Side-chain swaps in a minibinder against a Chloroflexota transcriptional regulator

The target was a transcriptional regulator from Chloroflexota, possibly a single domain of the full protein. Its binding site was a largely helical surface, with a long hydrophobic strip bordered by charged and polar side chains.

Target sequence: MDPEKEEILDLLKFETNRLHRLQGLIQESAPCTNLLNEINALNKALTAIKVDLVKHQMKSSIGVIHGSSDRETTQTELSKIIQLLGITADF

Starting binder sequence: SKSIPEQVAETAEEYADVLEELHRTKIKIEEAGGEEKKELKKKEKELKKEAKELHAEANELYAKSQ

Predicted structure:
């Protein structure tokens, strides 16, 4: 398994566990501030995962472009990069 | 000598690194106070500017490759 993919899956597993804890806190009528603090932590963790995904894609595209003399392959990777720049513009 | 496609990809990787540092800086701002917070907000502004410049550079290079 790709080590970078494995890292992202581990981060997602950690957030899955956080969501389970949030469900428990709600069932136990935890204070609203406790719930909002956990949700804020979730938002921060999800943004970090988004950044990791972007970095992984850029590394992958660099490798493909560097290793390819095929113009169609290179154009496909460039299109992925440009589209990703657009998606991340409001991060 | 690097090809234009390679330059696009490298500029995009630099952009991704800046996004990561921007996120880390935003987190530190929430924990900081006083003069430290002021300095971190200045760094955040500089990182936002750098990200926008790298994005524009990558688009310009991509246009040249077309």
């Amino acid at each position: 398994m790709d080590p970078e993919k494995e890292e992202i899956l581990d981060l997602l597993k950690f957030e899955t566990n956080r969501l389970h804890r949030l469900q428990g806190l709600i069932q136990e009528s935890a204070p609203c501030t406790n719930l909002l603090n956990e949700i804020n932590a979730l938002n921060k963790a999800l943004t970090a995962i988004k950044v990791d995904l972007v970095k992984h894609q850029m590394k992958s595209s660099i490798g493909v472009i560097h290793g390819s003399s095929d113009r169609e392959t290179t154009q496909t990777e460039l299109s992925k990069i440009i589209q990703l720049l657009g998606i991340t513009a409001d991060f | 000598s690097k090809s234009i496609p390679e330059q696009v990809a490298e500029t995009a990787e630099e952009y991704a690194d800046v996004l990561e540092e921007l996120h880390r800086t935003k987190i530190k701002i929430e924990e900081a106070g006083g003069e430290e917070k002021k300095e971190l907000k200045k760094k955040e502004k500089e990182l936002k500017k750098e990200a926008k410049e790298l994005h524009a550079e990558a688009n310009e290079l991509y246009a040249k490759s077309q």

The first helix of the 66-residue binder ran along the site, from target Thr74 and Leu78, past Ile62, Met58 and Lys55, to Lys44. Its second helix met target Leu78, Ile82 and Leu85. All structures and outcomes described here were predicted by computation, and none was measured in an experiment. Each design was made from the running best, initially the starting binder, and compared with it. Swaps always refer to binder positions.

Design 1. The swap p.Ala9Met lengthened a small first-helix side chain that rested against target Ile62. The design ranked lower. Methionine reached target Ile65 as well, but farther along the helix, binder Ala16 and Asp17 lost their contacts with target Lys55, including a salt bridge. The added bulk may have shifted how the helix sat.

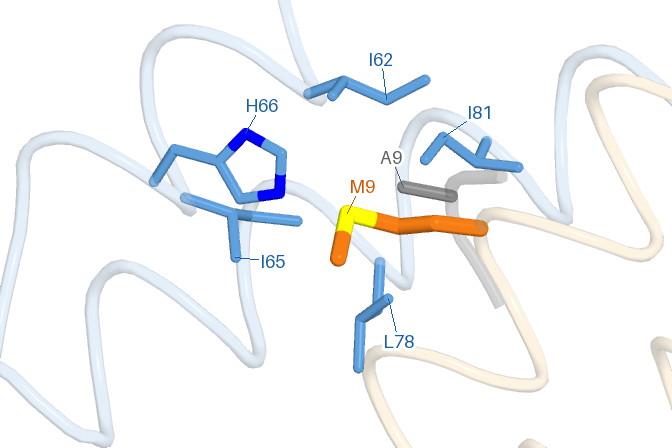
The p.Ala9Met swap, with the old side chain in gray, the new one in orange and target residues, including Ile62 and Ile65, in blue. In every panel, a dashed line is a polar contact in that particular model; the text counts only contacts that most of the models share.

Design 2. In p.Tyr15Ile, isoleucine replaced a first-helix tyrosine that lay against target Leu85 and Thr88 and hydrogen-bonded to the side chain and backbone of Thr88. The swap was computed to be unfavorable. Isoleucine touched only target Leu85. Binder His55 gained hydrogen bonds in the same area, but these apparently did not make up for the tyrosine's reach and hydroxyl group.

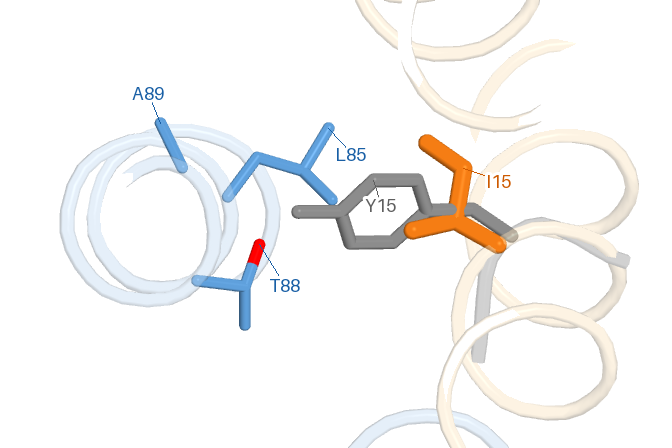
The p.Tyr15Ile swap beside target Leu85, Thr88 and Ala89.

Design 3. The pair p.Tyr15Trp/p.Glu30Gln altered the same tyrosine and a glutamate that formed a salt bridge with target Lys44. Together they ranked lower. Tryptophan extended to target Val54 and Met58 but made no hydrogen bond to Thr88, while glutamine held target Lys44 through a hydrogen bond in place of the salt bridge. Either polar loss could have outweighed the wider packing.

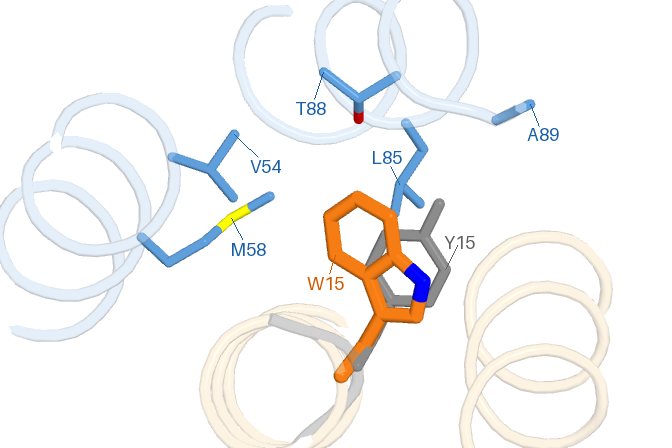
The p.Tyr15Trp swap among target Val54, Met58, Leu85 and Thr88.

Design 4. With p.Ala9Arg, a long, positively charged residue replaced the alanine facing target Ile62. This design ranked far lower, and the binder could not be placed reliably on the target. Arginine probably fitted poorly in a tight hydrophobic space where its charge would be hard to solvate.

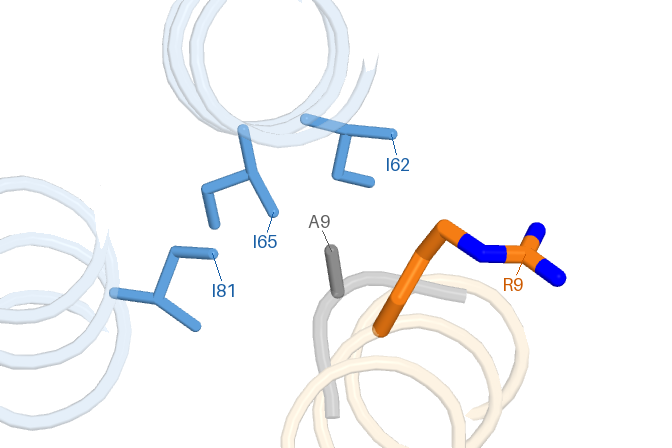
The p.Ala9Arg swap near target Ile62, Ile65 and Ile81.

Design 5. The swap p.Ala9Ile put a branched hydrophobic residue at the same contact with target Ile62. It was computed to be unfavorable. Like methionine, isoleucine added target Ile65 while binder Ala16 and Asp17 lost hold of target Lys55. The repeated pattern suggested that even nonpolar bulk here disturbed contacts farther along the helix.

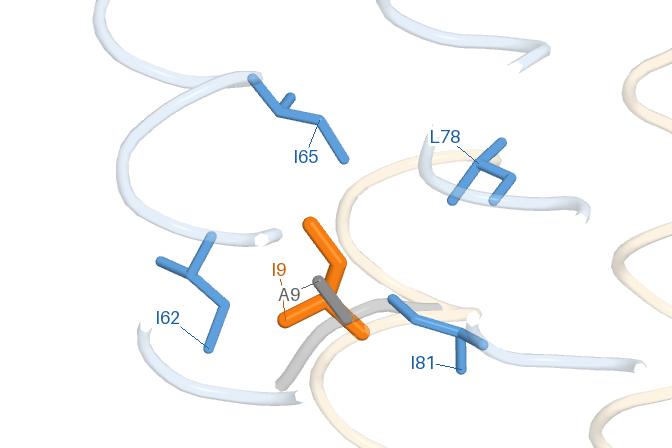
The p.Ala9Ile swap with target Ile62, Ile65, Leu78 and Ile81.

Design 6. In p.Glu10Gln, the charge was removed from a first-helix residue that only grazed target Ile62. The ranking was essentially unchanged, and the swap was not kept. Glutamine remained just as peripheral, suggesting that this charge mattered little.

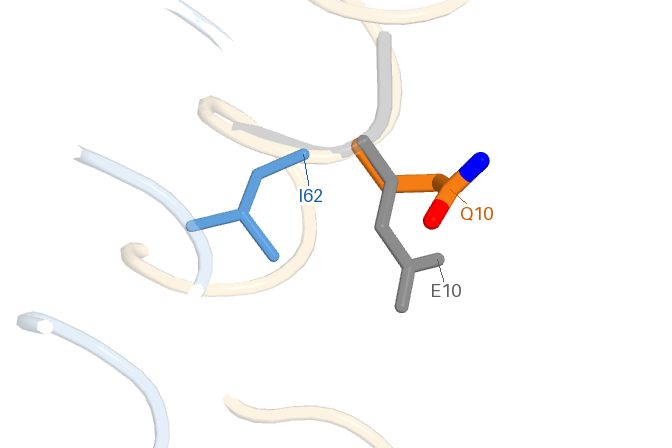
The p.Glu10Gln swap next to target Ile62.

Design 7. On the second helix, p.Ala58Glu replaced an alanine in marginal contact with target Ile82 and Leu85. The result ranked lower. Glutamate pressed against target Ile81 and Leu85, and binder Tyr15 lost its hydrogen bond to the backbone of target Thr88. Placing a carboxylate among hydrophobic side chains likely cost more than the packing returned.

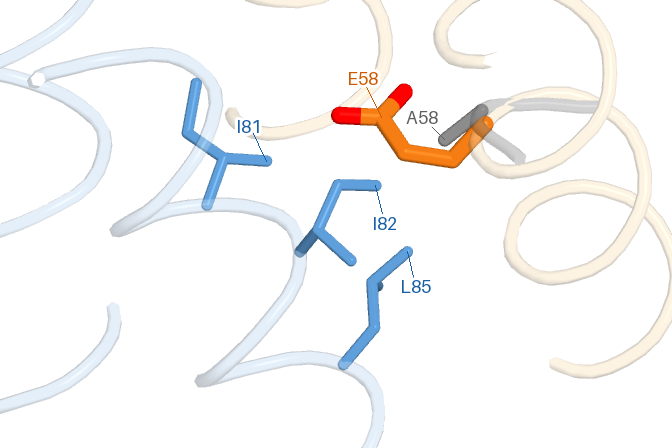
The p.Ala58Glu swap beside target Ile81, Ile82 and Leu85.

Design 8. The pair p.Ala9Tyr/p.Tyr62Thr enlarged the alanine at target Ile62 and shortened a second-helix tyrosine that covered target Leu78 and Ile82. It was computed to be strongly unfavorable, and no dependable model of the complex emerged. Crowding at binder position 9 would fit the earlier swaps, but loss of the ring at binder position 62 may also have contributed.

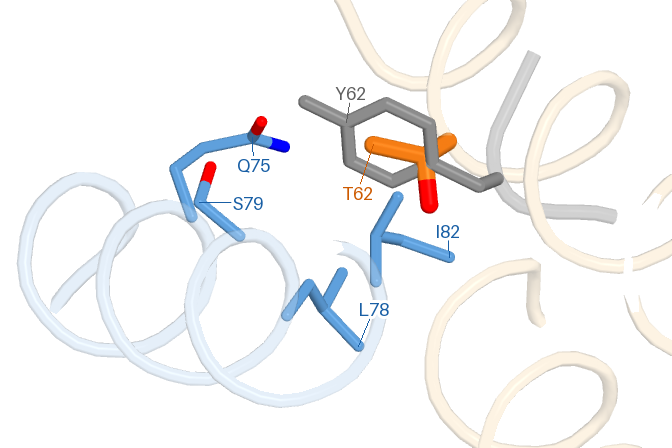
The p.Tyr62Thr swap with target Gln75, Leu78, Ser79 and Ile82.

Design 9. The swap p.Lys43Glu reversed the charge of a second-helix residue that had no lasting contact with the target. It ranked about level with the starting binder, which remained the running best. Glutamate also stayed clear of the target, the likely reason for the neutral result.

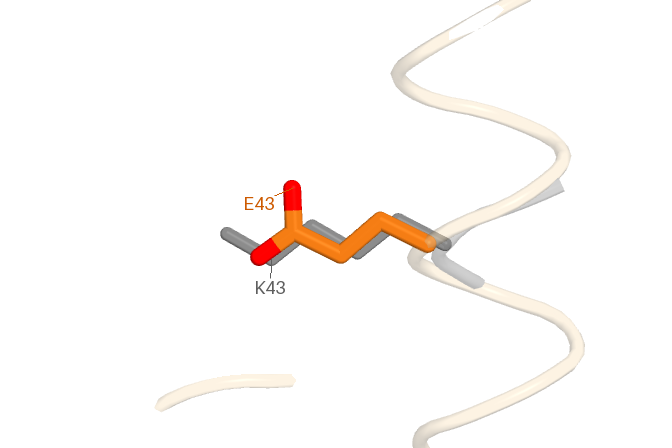
The p.Lys43Glu swap, with no target residue close enough to be shown.

Design 10. In p.Glu13Ser, a small polar residue replaced a first-helix glutamate lying against target Ile62. The design ranked higher and became the running best. Serine only brushed target Met58, Lys59 and Ile62. Binder His55 gained a hydrogen bond to the backbone of target Leu85, while binder Lys26 lost its bond to target Phe91. The benefit plausibly came from withdrawing a charge from the edge of the hydrophobic strip.

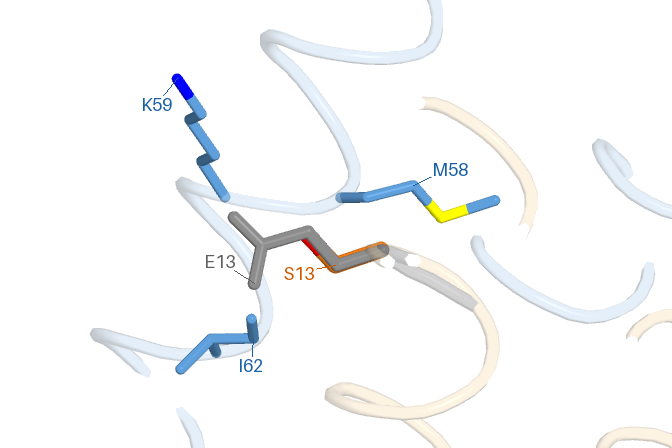
The p.Glu13Ser swap near target Met58, Lys59 and Ile62.

Design 11. Near the end of the second helix, p.Ser65Thr added a methyl group to a serine that scarcely reached target Leu78. The swap was computed to be unfavorable. Threonine packed against that leucine, and the hydrogen-bond changes of design 10 were reversed. These contacts offered no clear explanation, although branching close to the backbone can strain a helix.

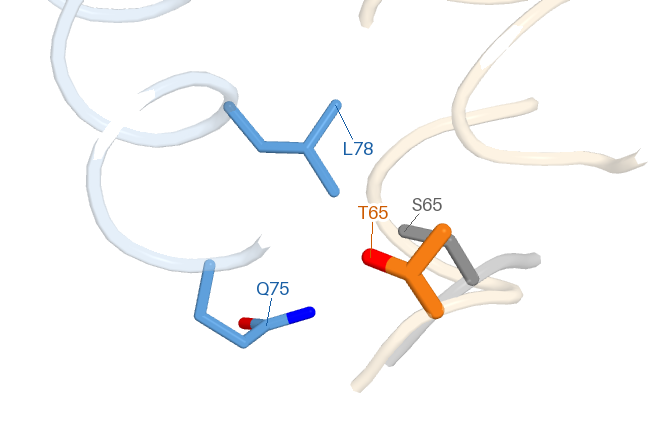
The p.Ser65Thr swap beside target Gln75 and Leu78.

Design 12. The pair p.Glu20Lys/p.His55Tyr involved both helices. Binder Glu20 had touched target Val51 and formed a salt bridge with Lys55, close to the like charge of target Asp52. Binder His55 had rested on target Leu85 and hydrogen-bonded to its backbone. The ranking barely moved, and neither swap was kept. Lysine paired with target Asp52 but sat near Lys55, apparently trading one repulsion for another. Tyrosine retained the Leu85 packing without the hydrogen bond. Opposing effects of the two swaps could not be excluded.

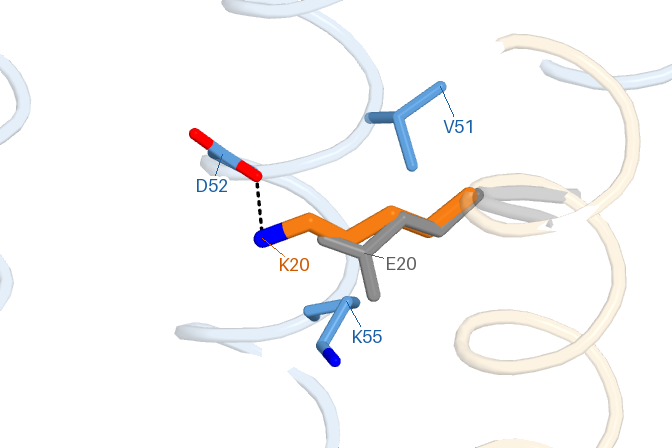
The p.Glu20Lys swap with target Val51, Asp52 and Lys55.

Design 13. The swap p.His23Gln replaced a first-helix histidine that lay across target Lys44, Thr47 and Ala48 and hydrogen-bonded to the Lys44 backbone. This design ranked lower. Glutamine retained only the contact with target Thr47, suggesting that a flexible amide covered this surface less well than a flat ring.

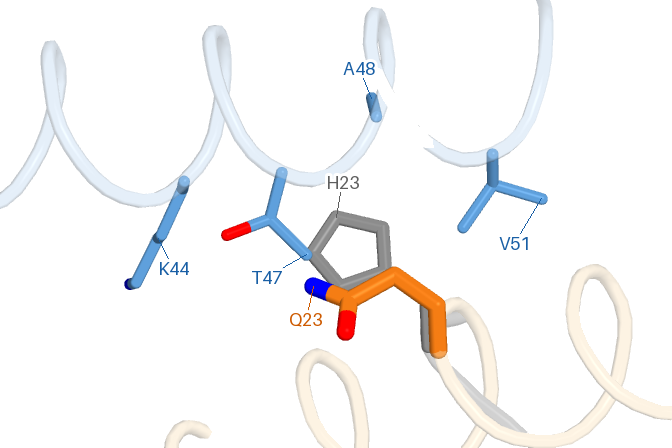
The p.His23Gln swap among target Lys44, Thr47, Ala48 and Val51.

Design 14. With p.Glu20Gln, a neutral amide replaced the carboxylate that paired with target Lys55 beside Asp52. The swap was computed to be favorable and joined p.Glu13Ser in the running best. Glutamine hydrogen-bonded to both target residues, probably avoiding the repulsion that glutamate and lysine each met. Elsewhere, binder Leu19 gained contact with target Val51, binder His23 left target Lys44, and binder Glu10 took over from Glu6 in hydrogen-bonding to target His66.

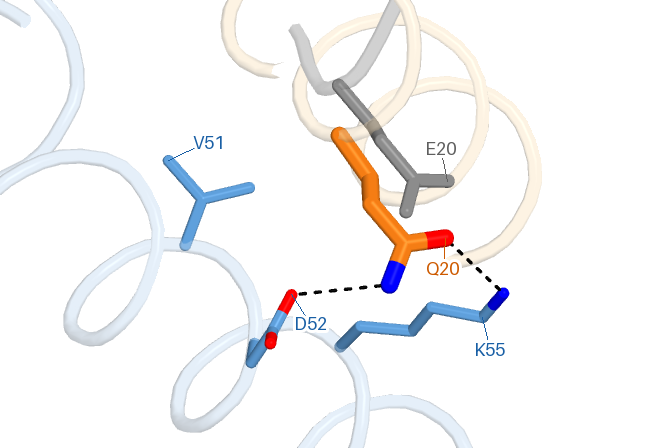
The p.Glu20Gln swap with target Val51, Asp52 and Lys55.

Design 15. In p.Ala12Met, a long hydrophobic side chain replaced a first-helix alanine seated on target Met58. The design ranked lower. Methionine additionally reached target Ile81, Leu84 and Leu85, but binder Glu10 lost its bond to target His66 and binder His23 lost contact with target Phe91. As at binder position 9, the extra bulk may have disturbed an already close fit.

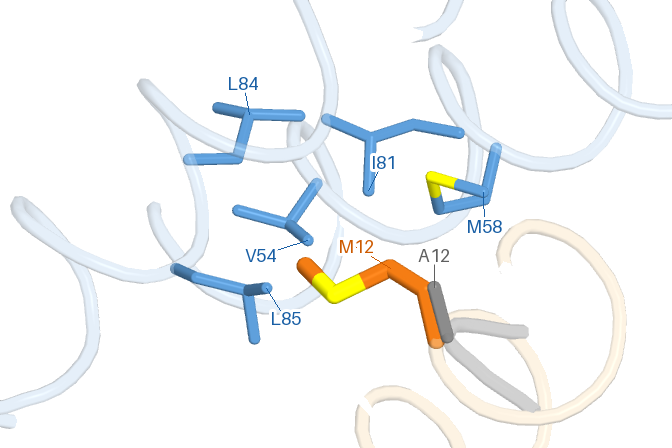
The p.Ala12Met swap among target Met58, Ile81, Leu84 and Leu85.

Design 16. The swap p.Glu10Ser shortened the glutamate that now hydrogen-bonded to target His66. It was computed to be about neutral and was not carried forward. Serine lost the bond and only skimmed target Ile62, so this peripheral hydrogen bond seemed to contribute little.

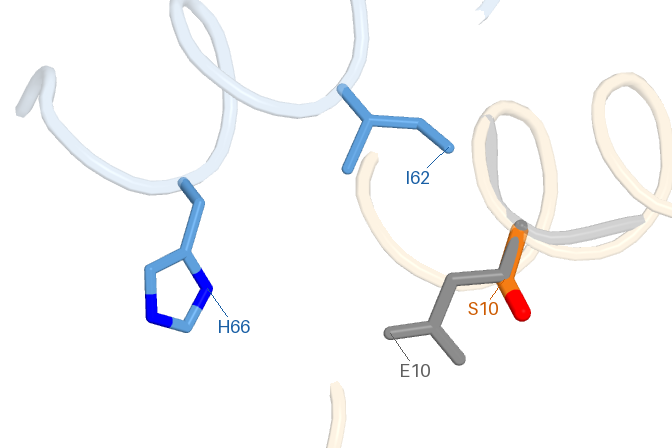
The p.Glu10Ser swap near target Ile62 and His66.

Design 17. The swap p.Ala9Arg again replaced the alanine against target Ile62, this time in a binder carrying Ser13 and Gln20. It ranked far lower, with no trustworthy bound arrangement. The swaps retained elsewhere had evidently not made room for a large charged residue here.

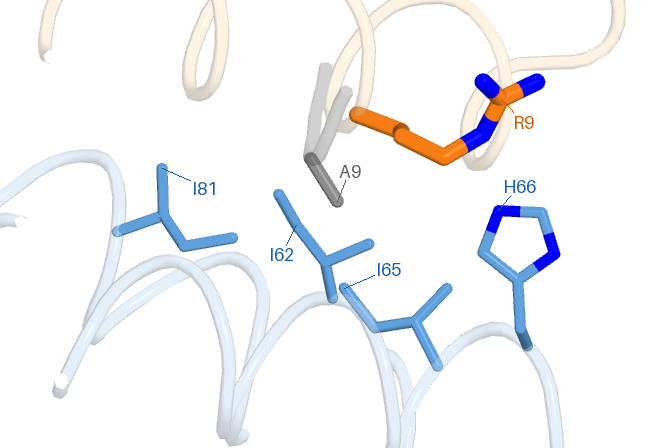
The p.Ala9Arg swap with target Ile62, Ile65, His66 and Ile81.

Design 18. The pair p.Ala16Ile/p.His55Phe replaced a first-helix alanine touching target Lys55 and Met58, along with the histidine that packed and hydrogen-bonded at target Leu85. The design ranked higher, and both swaps entered the running best. Isoleucine added target Val54, while phenylalanine gave up the hydrogen bond and spanned target Leu85 and Ala89. Broader hydrophobic coverage probably outweighed the contacts lost at target His66 and between binder Ala12 and target Met58. Neither swap was tested alone, so their shares remained unknown.

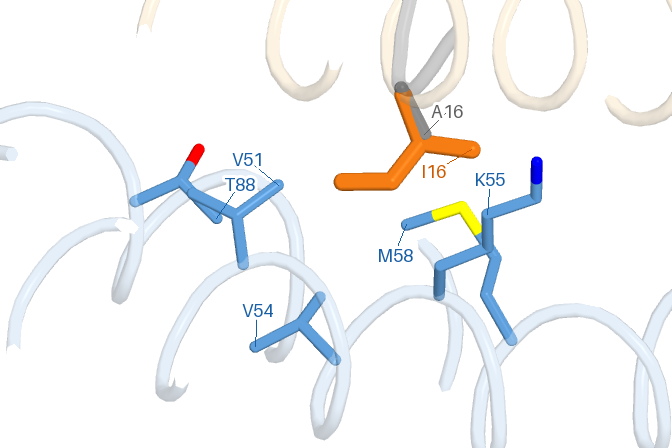
The p.Ala16Ile swap among target Val51, Val54, Lys55 and Met58.

Design 19. With p.Ile27Thr, a smaller, polar residue replaced a first-helix isoleucine lying along target Lys44. The swap was computed to be strongly unfavorable and was discarded. Threonine hardly reached the lysine, and binder Leu19 and His23 lost contact with target Val51, although binder Glu6 and Ala12 gained packing elsewhere. Isoleucine may have steadied this end of the helix against the hydrocarbon part of the lysine side chain.

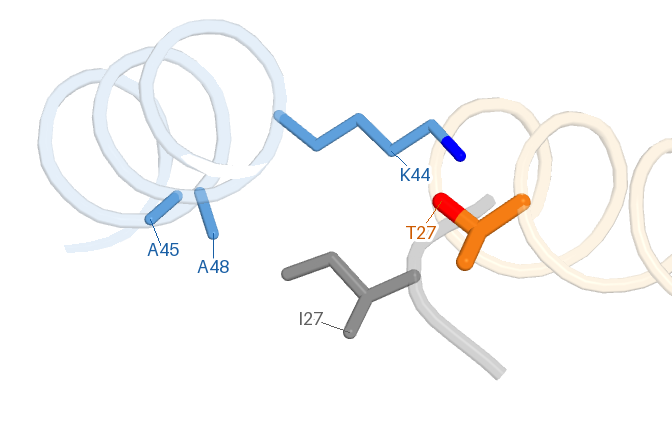
The p.Ile27Thr swap beside target Lys44, Ala45 and Ala48.

The best design overall was design 18, which carried p.Glu13Ser/p.Ala16Ile/p.Glu20Gln/p.His55Phe. It ranked far higher than the starting binder, and its interface was predicted with confidence.

Final binder sequence: SKSIPEQVAETASEYIDVLQELHRTKIKIEEAGGEEKKELKKKEKELKKEAKELFAEANELYAKSQ

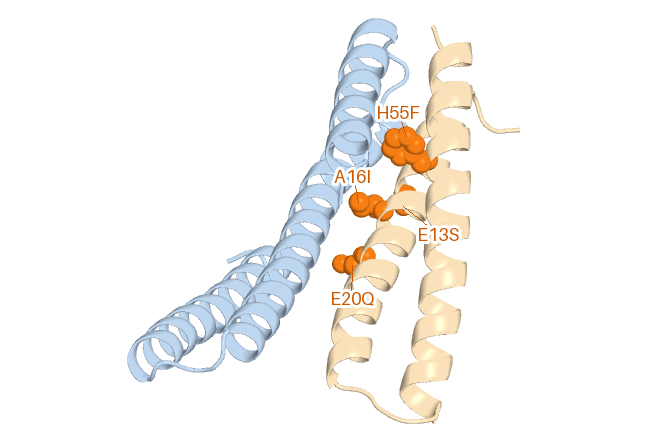
The final complex, with the target in pale blue, the binder in pale orange and side chains that differ from the start as orange spheres.

Taken together, the predictions favored small side chains where the first helix passed target Met58 and Ile62: alanine at binder positions 9 and 12, and serine at 13. Farther along, they favored larger residues, with binder Tyr15 packing and hydrogen-bonding at target Thr88, binder His23 covering target Thr47 and Ala48, and binder Ile27 lying against target Lys44. The hydrophobic binder residues Ile16 and Phe55 were favored as a pair. Opposite the mixed charges of target Asp52 and Lys55, a neutral hydrogen-bonding glutamine was preferred at binder position 20.

The final model also placed binder Pro5, Val8 and Tyr62 around target Leu78, and showed salt bridges from binder Asp17, Arg24 and Glu30 to target Lys55, Asp52 and Lys44, respectively, although none of these positions was varied alone. Binder positions 10 and 43 tolerated the swaps tried. The predictions disfavored added bulk at binder positions 9 and 12, charge against the hydrophobic strip at 9 and 58, threonine at 65, and reduced packing at 15, 23 and especially 27. Added contacts alone were a poor guide, since several swaps that touched more of the target still ranked lower.